# Substitutions in a nanobody designed against a bacterial RNA-binding protein

Target, a bacterial RNA-binding protein: MDKIKDIVNDVMGDWAVKREGAGPEAPSAWLKKVLTKKELAHIRFNYFKKGVLGVWVDSSSWLYAFNLKKPDLLEKLRKVAGGIQDIRFRIGVTK

Starting nanobody, numbered sequentially along the chain: QVQLQESGGGLVQAGGSLRLSCAASGYTSSIKAMGWYRQAPGKEREFVAAIIMDGITMYADSVKGRFTISRDNAKNTVYLQMNSLKPEDTAVYYCAATLYSGRYYLYWGQGTQVTVSS

The predicted pose of the binder on its target:
């Protein structure tokens, strides 16, 4: 955790470190802060690169729902982590 | 191109009810989801409710149990039944639609004012 924080800080600065204690939050922790339990059950973190948060979604229905909610999700995500430009959803395995 | 037109806003006393409508016109065959956002004075626009083409519904926690979203597919129209209204529900309500045509597009209506007096 601390070594990951150091590497992230070299690339992304200190924006990822906003909590007491441990090193930088993984991007998956941002999703847990902004999504409901029901929503979290249908997604899995994929990547975070160049400001884009990639997320797997387990069905087309949830994919459509999340794309409708995207403006709300982005606003909330930006409050918990700087540097987020976009979130992209793709159908995939979430387990 | 899709156009969204809201109606049904107005002034109502706390505890009352309103029903909002949003009619979609234009290139509607690619609509995958429709829903509602709202924006209160001095606040960011926030998600309220959505209905997906397969009938799945979603609600913000603040409106769960009080608001019901529904759809009339024959008319490309969605409805938001708002019961047990509170002063904090006062906002401009915006219809939103997600379309897919090679990529996702998000369209907005012009908004309808809902004012809940205490």
């Amino acid at each position: 955790m601390d070594k990951i924080k150091d590497i992230v800080n070299d690339v992304m600065g200190d924006w990822a470190v906003k909590r007491e204690g441990a090193g930088p939050e993984a991007p998956s922790a941002w999703l847990k802060k902004v999504l409901t339990k029901k929503e979290l059950a249908h997604i899995r973190f994929n990547y975070f690169k160049k400001g884009v948060l990639g997320v797997w979604v387990d069905s087309s229905s949830w994919l459509y729902a999340f794309n409708l909610k995207k403006p709300d999700l982005l606003e909330k995500l930006r409050k918990v982590a700087g540097g987020i430009q976009d979130i992209r959803f793709r159908i995939g395995v979430t387990k | 191109q899709v156009q969204l037109q809201e109606s049904g806003g107005g002034l109502v006393q706390a505890g009352g009810s309103l029903r909002l409508s949003c009619a979609a016109s234009g290139y509607t065959s690619s609509i995958k989801a429709m829903g509602w956002y709202r924006q209160a004075p001095g606040k960011e626009r926030e998600f309220v409710a959505a209905i997906i083409m397969d009938g799945i519904t979603m609600y913000a926690d603040s409106v769960k149990g009080r608001f019901t979203i529904s759809r009339d597919n024959a008319k490309n129209t969605v409805y938001l039944q708002m019961n047990s209204l509170k002063p904090e529900d006062t906002a401009v309500y915006y219809c939103a639609a997600t379309l897919y045509s090679g990529r996702y597009y998000l369209y907005w209506g012009q908004g309808t004012q809902v004012t809940v007096s205490s």

All structures and outcomes below were computationally predicted, and none was tested experimentally.

## 1. Y100R

Binder Y100, in CDR3, had no stable contact with the target. The substitution brought a predicted improvement in affinity and was carried forward. R100 only grazed target Y64, while binder Y104 exchanged its contacts with target L63 and Y64 for one with K70. The benefit may therefore have come indirectly, through a shift of the loop.

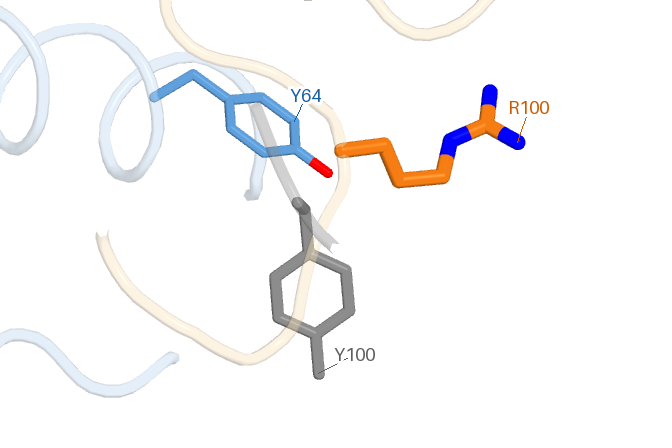
Y100R near target Y64, with the old side chain in gray, the new one in orange and target residues in blue. Each close-up shows one of several predicted models, with close polar atoms joined by dashes; only those that persist from model to model count as bonds in the text.

## 2. K32G

Binder K32, in CDR1, lay against target Y64. Introduced into the binder, K32G left predicted affinity about the same, and the parent sequence was kept. G32 scarcely reached Y64, suggesting that the lysine contact had contributed little.

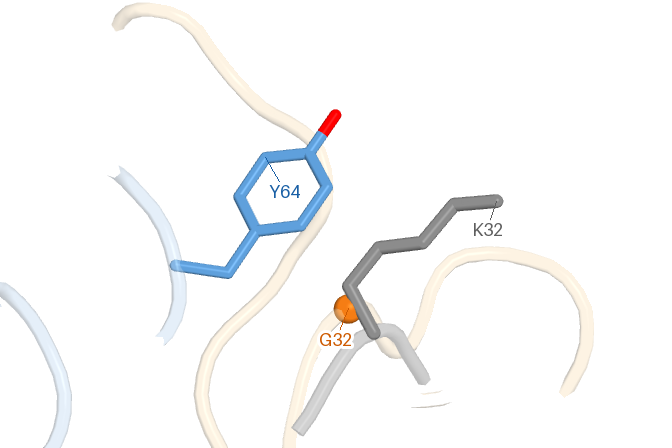
K32G with target Y64.

## 3. T57W+R100I+L106Q

Binder T57 (CDR2) and R100 brushed target K38 and Y64, respectively, while L106 (CDR3) rested on target L68 and P71. With these substitutions, predicted affinity decreased sharply, and the mutant was discarded. W57 found no stable partner, and I100 lay against Y64. Q106 kept P71 but traded side-chain packing on L68 for a hydrogen bond to its backbone. A polar amide may have suited this hydrophobic patch poorly, although its effect was not isolated.

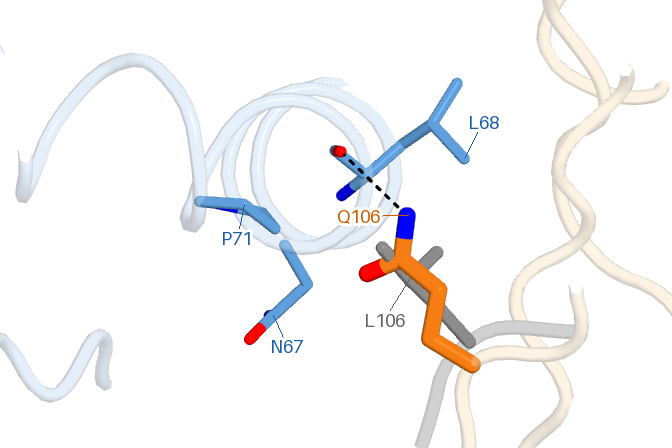
L106Q with target N67, L68 and P71.

## 4. M34V+G35L+A50S+L106M

Binder M34 and G35 (CDR1) lightly touched target L68, while A50 (CDR2) packed against it and L106 covered both L68 and P71. The mutant's predicted engagement with the target faded greatly, and the parent sequence was retained. No reliable binding arrangement emerged. Leucine in place of glycine may have crowded L68, but any of the substitutions could have contributed.

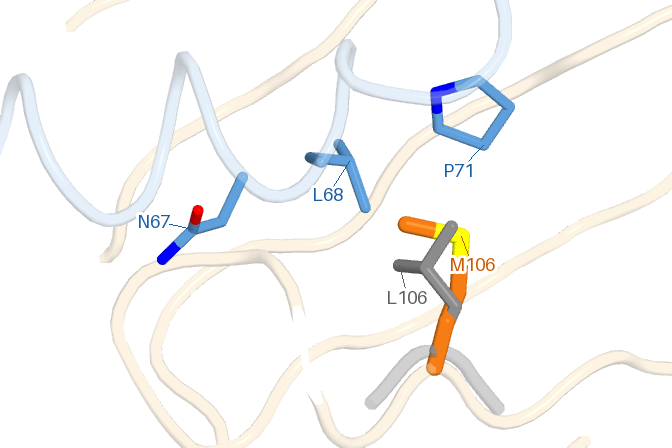
L106M overlaid on the parent's pose, with target N67, L68 and P71.

## 5. M34V+I56Q+T57V

Binder M34 and T57 made marginal contact with target L68 and K38, respectively, and I56 (CDR2) leaned on target W62. Predicted affinity worsened, and the substitutions were dropped. V34 and Q56 kept the same partners, V57 had none, and binder framework residue Y37 lost its hydrogen bond to the backbone of target K69. These modest changes did not clearly explain the decline.

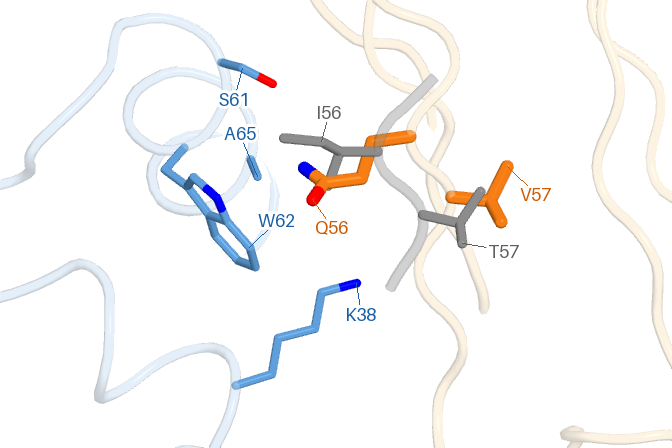
I56Q+T57V with target K38, S61, W62 and A65.

## 6. K32R+I56T+L99R+Y104G

Binder K32 and L99 (CDR3) met target Y64, the latter only faintly, and I56 contacted target W62. Binder Y104 lay along target N67 and K70 and hydrogen-bonded to the N67 backbone. Together, the substitutions compromised predicted affinity and were not kept. The arginines behaved much like their predecessors, but T56 lost W62, and G104 hardly reached N67 or K70. Removal of the aromatic ring, and the surface it covered, was a plausible cause.

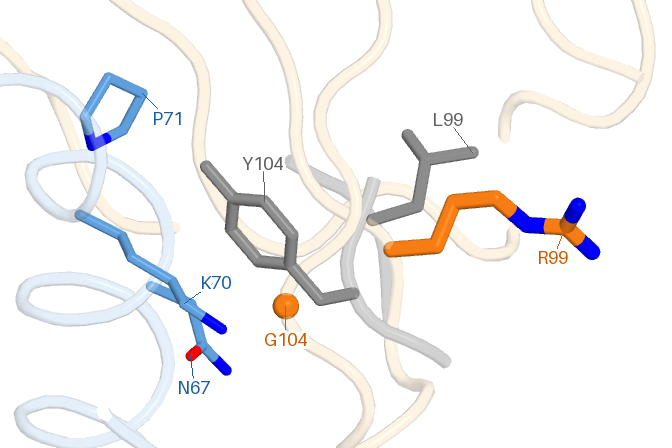
Y104G+L99R with target N67, K70 and P71.

## 7. M34F+A97M+R100M

Binder M34 and A97 (CDR3) skimmed target L68, and R100 skimmed target Y64. With these changes, affinity was predicted to fall steeply, so the parent sequence stood. The complex could not be modelled with confidence. Bulkier residues at 34 and 97 may have disturbed the nanobody's own packing or its fit around L68.

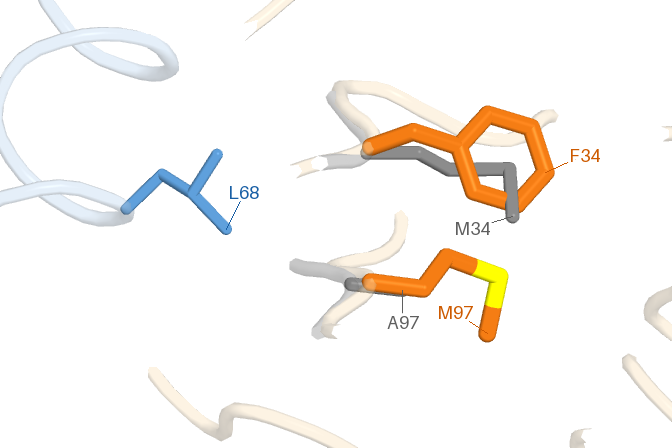
M34F+A97M overlaid on the parent's pose, with target L68.

## 8. G35E+I56T+M58L+L106Y

Binder G35 sat at the edge of target L68, I56 touched W62, and L106 covered L68 and P71. Binder M58 (CDR2) spanned target E39, W62, A65 and K69. This mutant's predicted engagement weakened greatly, and it was set aside. Its position on the target was uncertain. Burying a charged glutamate beside L68 would probably have been costly, and tyrosine may have been too large at 106.

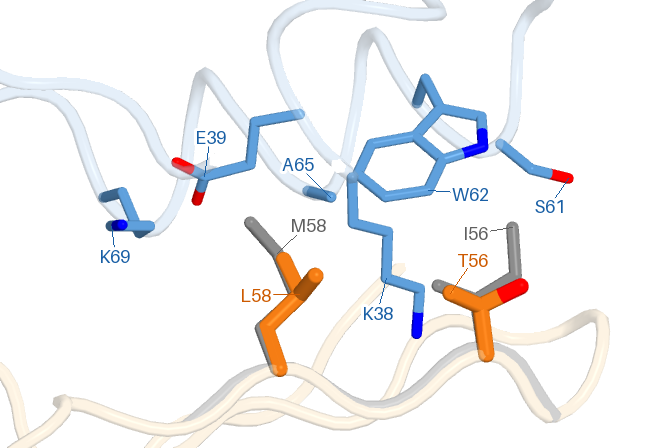
M58L+I56T overlaid on the parent's pose, with target K38, E39, S61, W62, A65 and K69.

## 9. G35F+A96P+T98V

Binder G35 and A96 (at the base of CDR3) were just within reach of target L68, while T98 (CDR3) packed against target Y64 and L68. Predicted affinity worsened severely, leaving the parent sequence in place. No dependable pose was obtained. Phenylalanine may have overfilled the space at 35, and proline, lacking a backbone NH, may have disrupted the strand leading into CDR3.

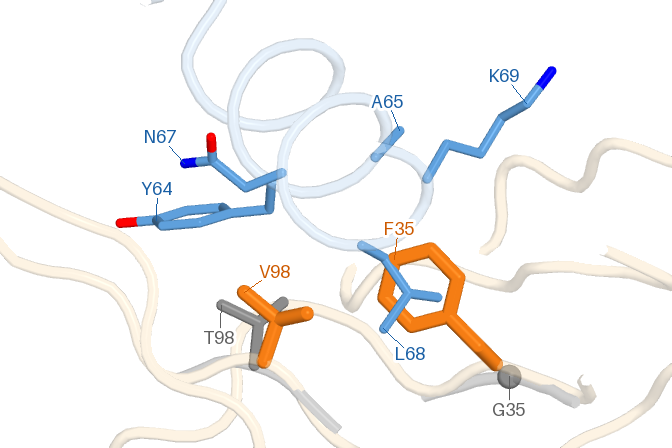
T98V+G35F overlaid on the parent's pose, with target Y64, A65, N67, L68 and K69.

## 10. K32G+A33V+I56T+L106T

Binder K32 contacted target Y64, and A33 (CDR1) contacted Y64 and L68. Binder I56 met target W62, and L106 met L68 and P71. Once introduced, the substitutions gave a much lower predicted affinity and were abandoned. The mutant could not be placed reliably. K32G had been tolerated alone, so the other changes were more suspect, among them the short, polar threonine facing L68 and P71.

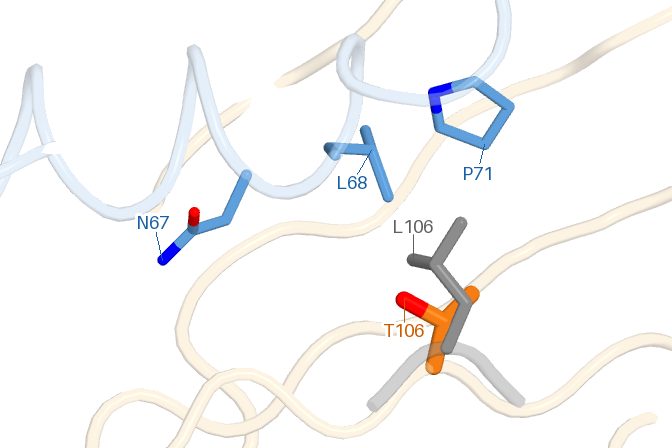
L106T overlaid on the parent's pose, with target N67, L68 and P71.

## 11. R103P

Binder R103, in CDR3, had no persistent partner on the target. With R103P, affinity was expected to stay about level, and the parent sequence was unchanged. P103 likewise made no lasting contact, suggesting that neither the charge nor backbone flexibility mattered much here.

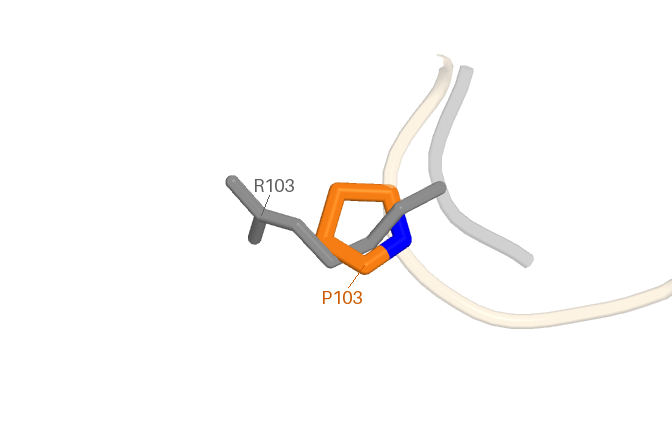
R103P, with no target residue close enough to be drawn.

## 12. Y104F

Binder Y104 packed against target N67 and K70 and formed a hydrogen bond to the N67 backbone. The Y104F mutant's predicted engagement remained roughly steady, and it was not adopted. F104 lost the hydrogen bond but kept both packing contacts and also reached target P71. The ring thus appeared to matter more than its hydroxyl.

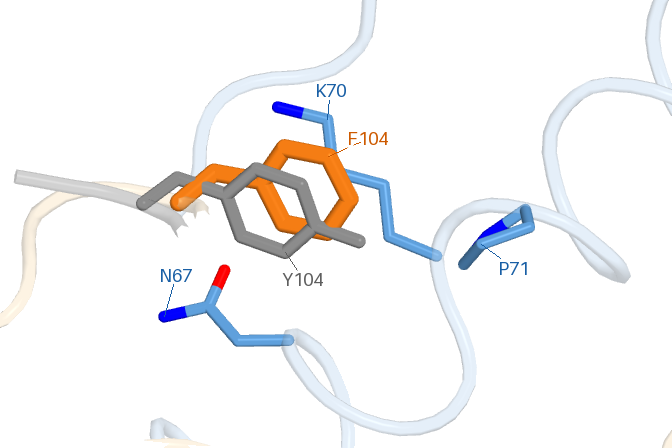
Y104F with target N67, K70 and P71.

## 13. G35I+A50G+R100Y

Binder G35 bordered target L68, A50 pressed against it, and R100 grazed target Y64. Predicted affinity worsened drastically, and the mutant was rejected. As with every other mutant that placed a side chain at 35, no credible pose was found. This pointed to crowding, although the mutant also removed the A50 methyl group and reversed the favorable Y100R.

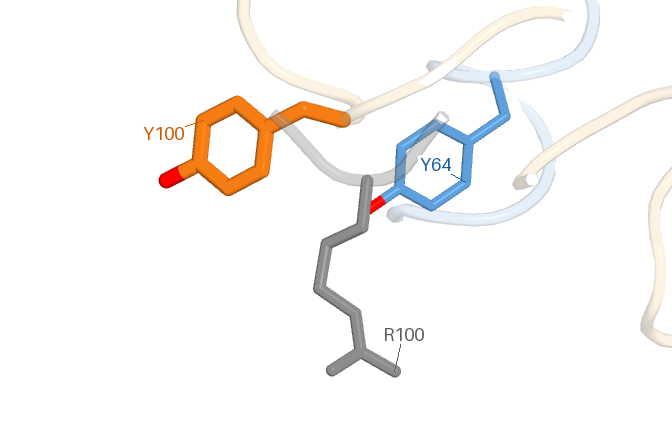
R100Y overlaid on the parent's pose, with target Y64.

## 14. K32G+T98V+R103P

Binder K32 lay against target Y64, T98 contacted Y64 and L68, and R103 had no stable partner. Introduced together, the substitutions improved predicted affinity, and this mutant became the parent sequence.

G32 barely met Y64, P103 stayed clear of the target, and V98 packed against Y64 alone. Binder Y104 regained target L63 and Y64, whereas binder A50 lost L68, I56 lost its packing on W62, and Y37 lost its hydrogen bond to K69. Because K32G and R103P had each been neutral, valine's more hydrophobic surface beside Y64 was the likeliest explanation, though a combined effect remained possible. The pose lost in mutant 9, which also carried T98V, then more probably reflected G35F or A96P.

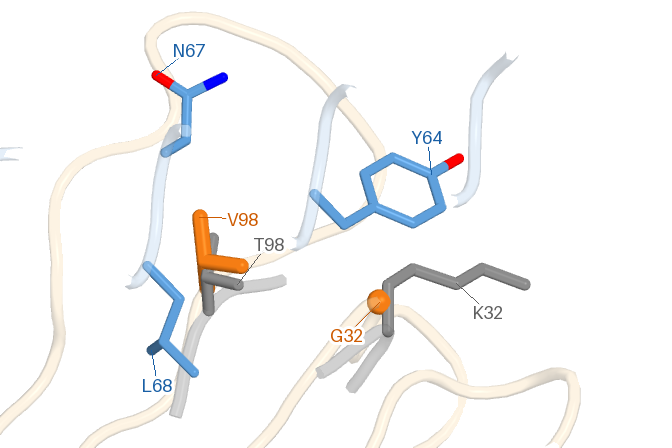
T98V+K32G with target Y64, N67 and L68.

## 15. R100G+Y104M+L106Y

Binder R100 now rested on target Y64, Y104 on L63, Y64 and N67, and L106 on L68 and P71. With these substitutions, predicted affinity decreased greatly, and the parent sequence was retained. G100 made a backbone hydrogen bond to Y64, M104 lost N67, and Y106 contacted N67 instead of L68 and P71. Binder A33 and A50 picked up L68, and V98 reached N67, but these gains apparently could not offset the lost CDR3 packing.

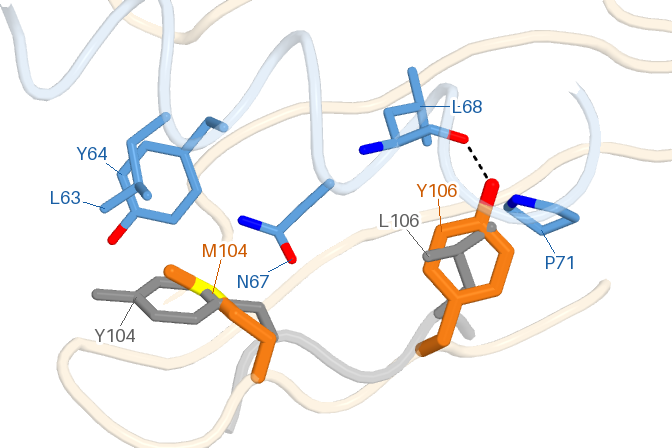
Y104M+L106Y with target L63, Y64, N67, L68 and P71.

## 16. A33V+I52M+I56T+M58L

Binder A33 contacted target Y64, I52 (CDR2) contacted S61 and A65, and I56 brushed S61 and W62. Binder M58 spanned target E39, W62, A65 and K69. The mutant's predicted engagement intensified, and all its substitutions were kept.

V33 covered Y64, A65 and L68, and M52 extended to W62. L58 settled against K38 and W62, both of which T56 lightly touched. Binder T57 gained a backbone hydrogen bond to K38 and V98 added N67 and L68, while binder D54 lost its hydrogen bond to S61. Fuller hydrophobic packing probably helped, although no substitution was isolated. A33V, I56T and M58L had appeared in poorer mutants on an earlier parent, where their companions may have been responsible.

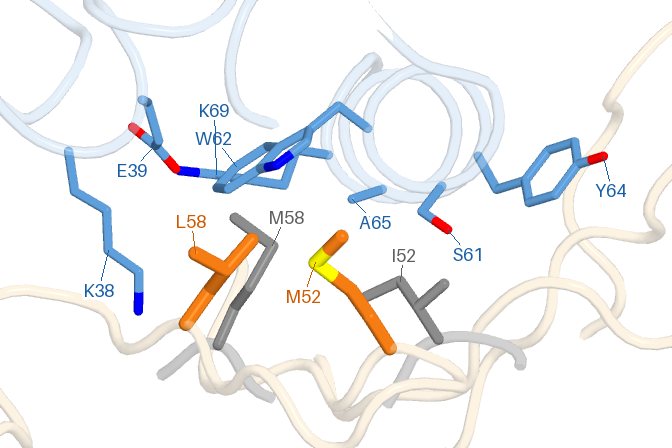
M58L+I52M with target K38, E39, S61, W62, Y64, A65 and K69.

## Final design and target preferences

Mutant 16 was the best design overall, with a confidently modelled interface and far better predicted binding than the starting nanobody. It carried K32G, A33V, I52M, I56T, M58L, T98V, Y100R and R103P.

Final sequence: QVQLQESGGGLVQAGGSLRLSCAASGYTSSIGVMGWYRQAPGKEREFVAAIMMDGTTLYADSVKGRFTISRDNAKNTVYLQMNSLKPEDTAVYYCAAVLRSGPYYLYWGQGTQVTVSS

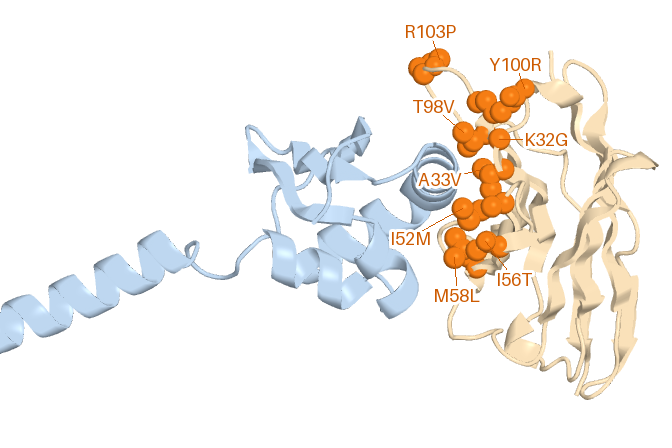
The final complex, with the target in pale blue, the binder in pale orange and side chains that differ from the start as orange spheres.

The predictions favored close, largely hydrophobic coverage of the target's helical surface from S61 to D72. Compact nonpolar binder residues, V33 and V98, suited target Y64 and L68, while binder M52 and L58 enclosed target W62. Binder R100 lay against Y64, an aromatic ring at 104 covered N67, and L106 fitted L68 and P71. Framework residues Y37 and F47, never varied, supplied packing and hydrogen bonds across target L68 to D72. The original side chains at binder 32 and 103 appeared dispensable.

The predictions disfavored adding a side chain at binder G35, replacing L106 or removing the ring at 104. Every such mutant was predicted to bind worse, although each also carried other substitutions.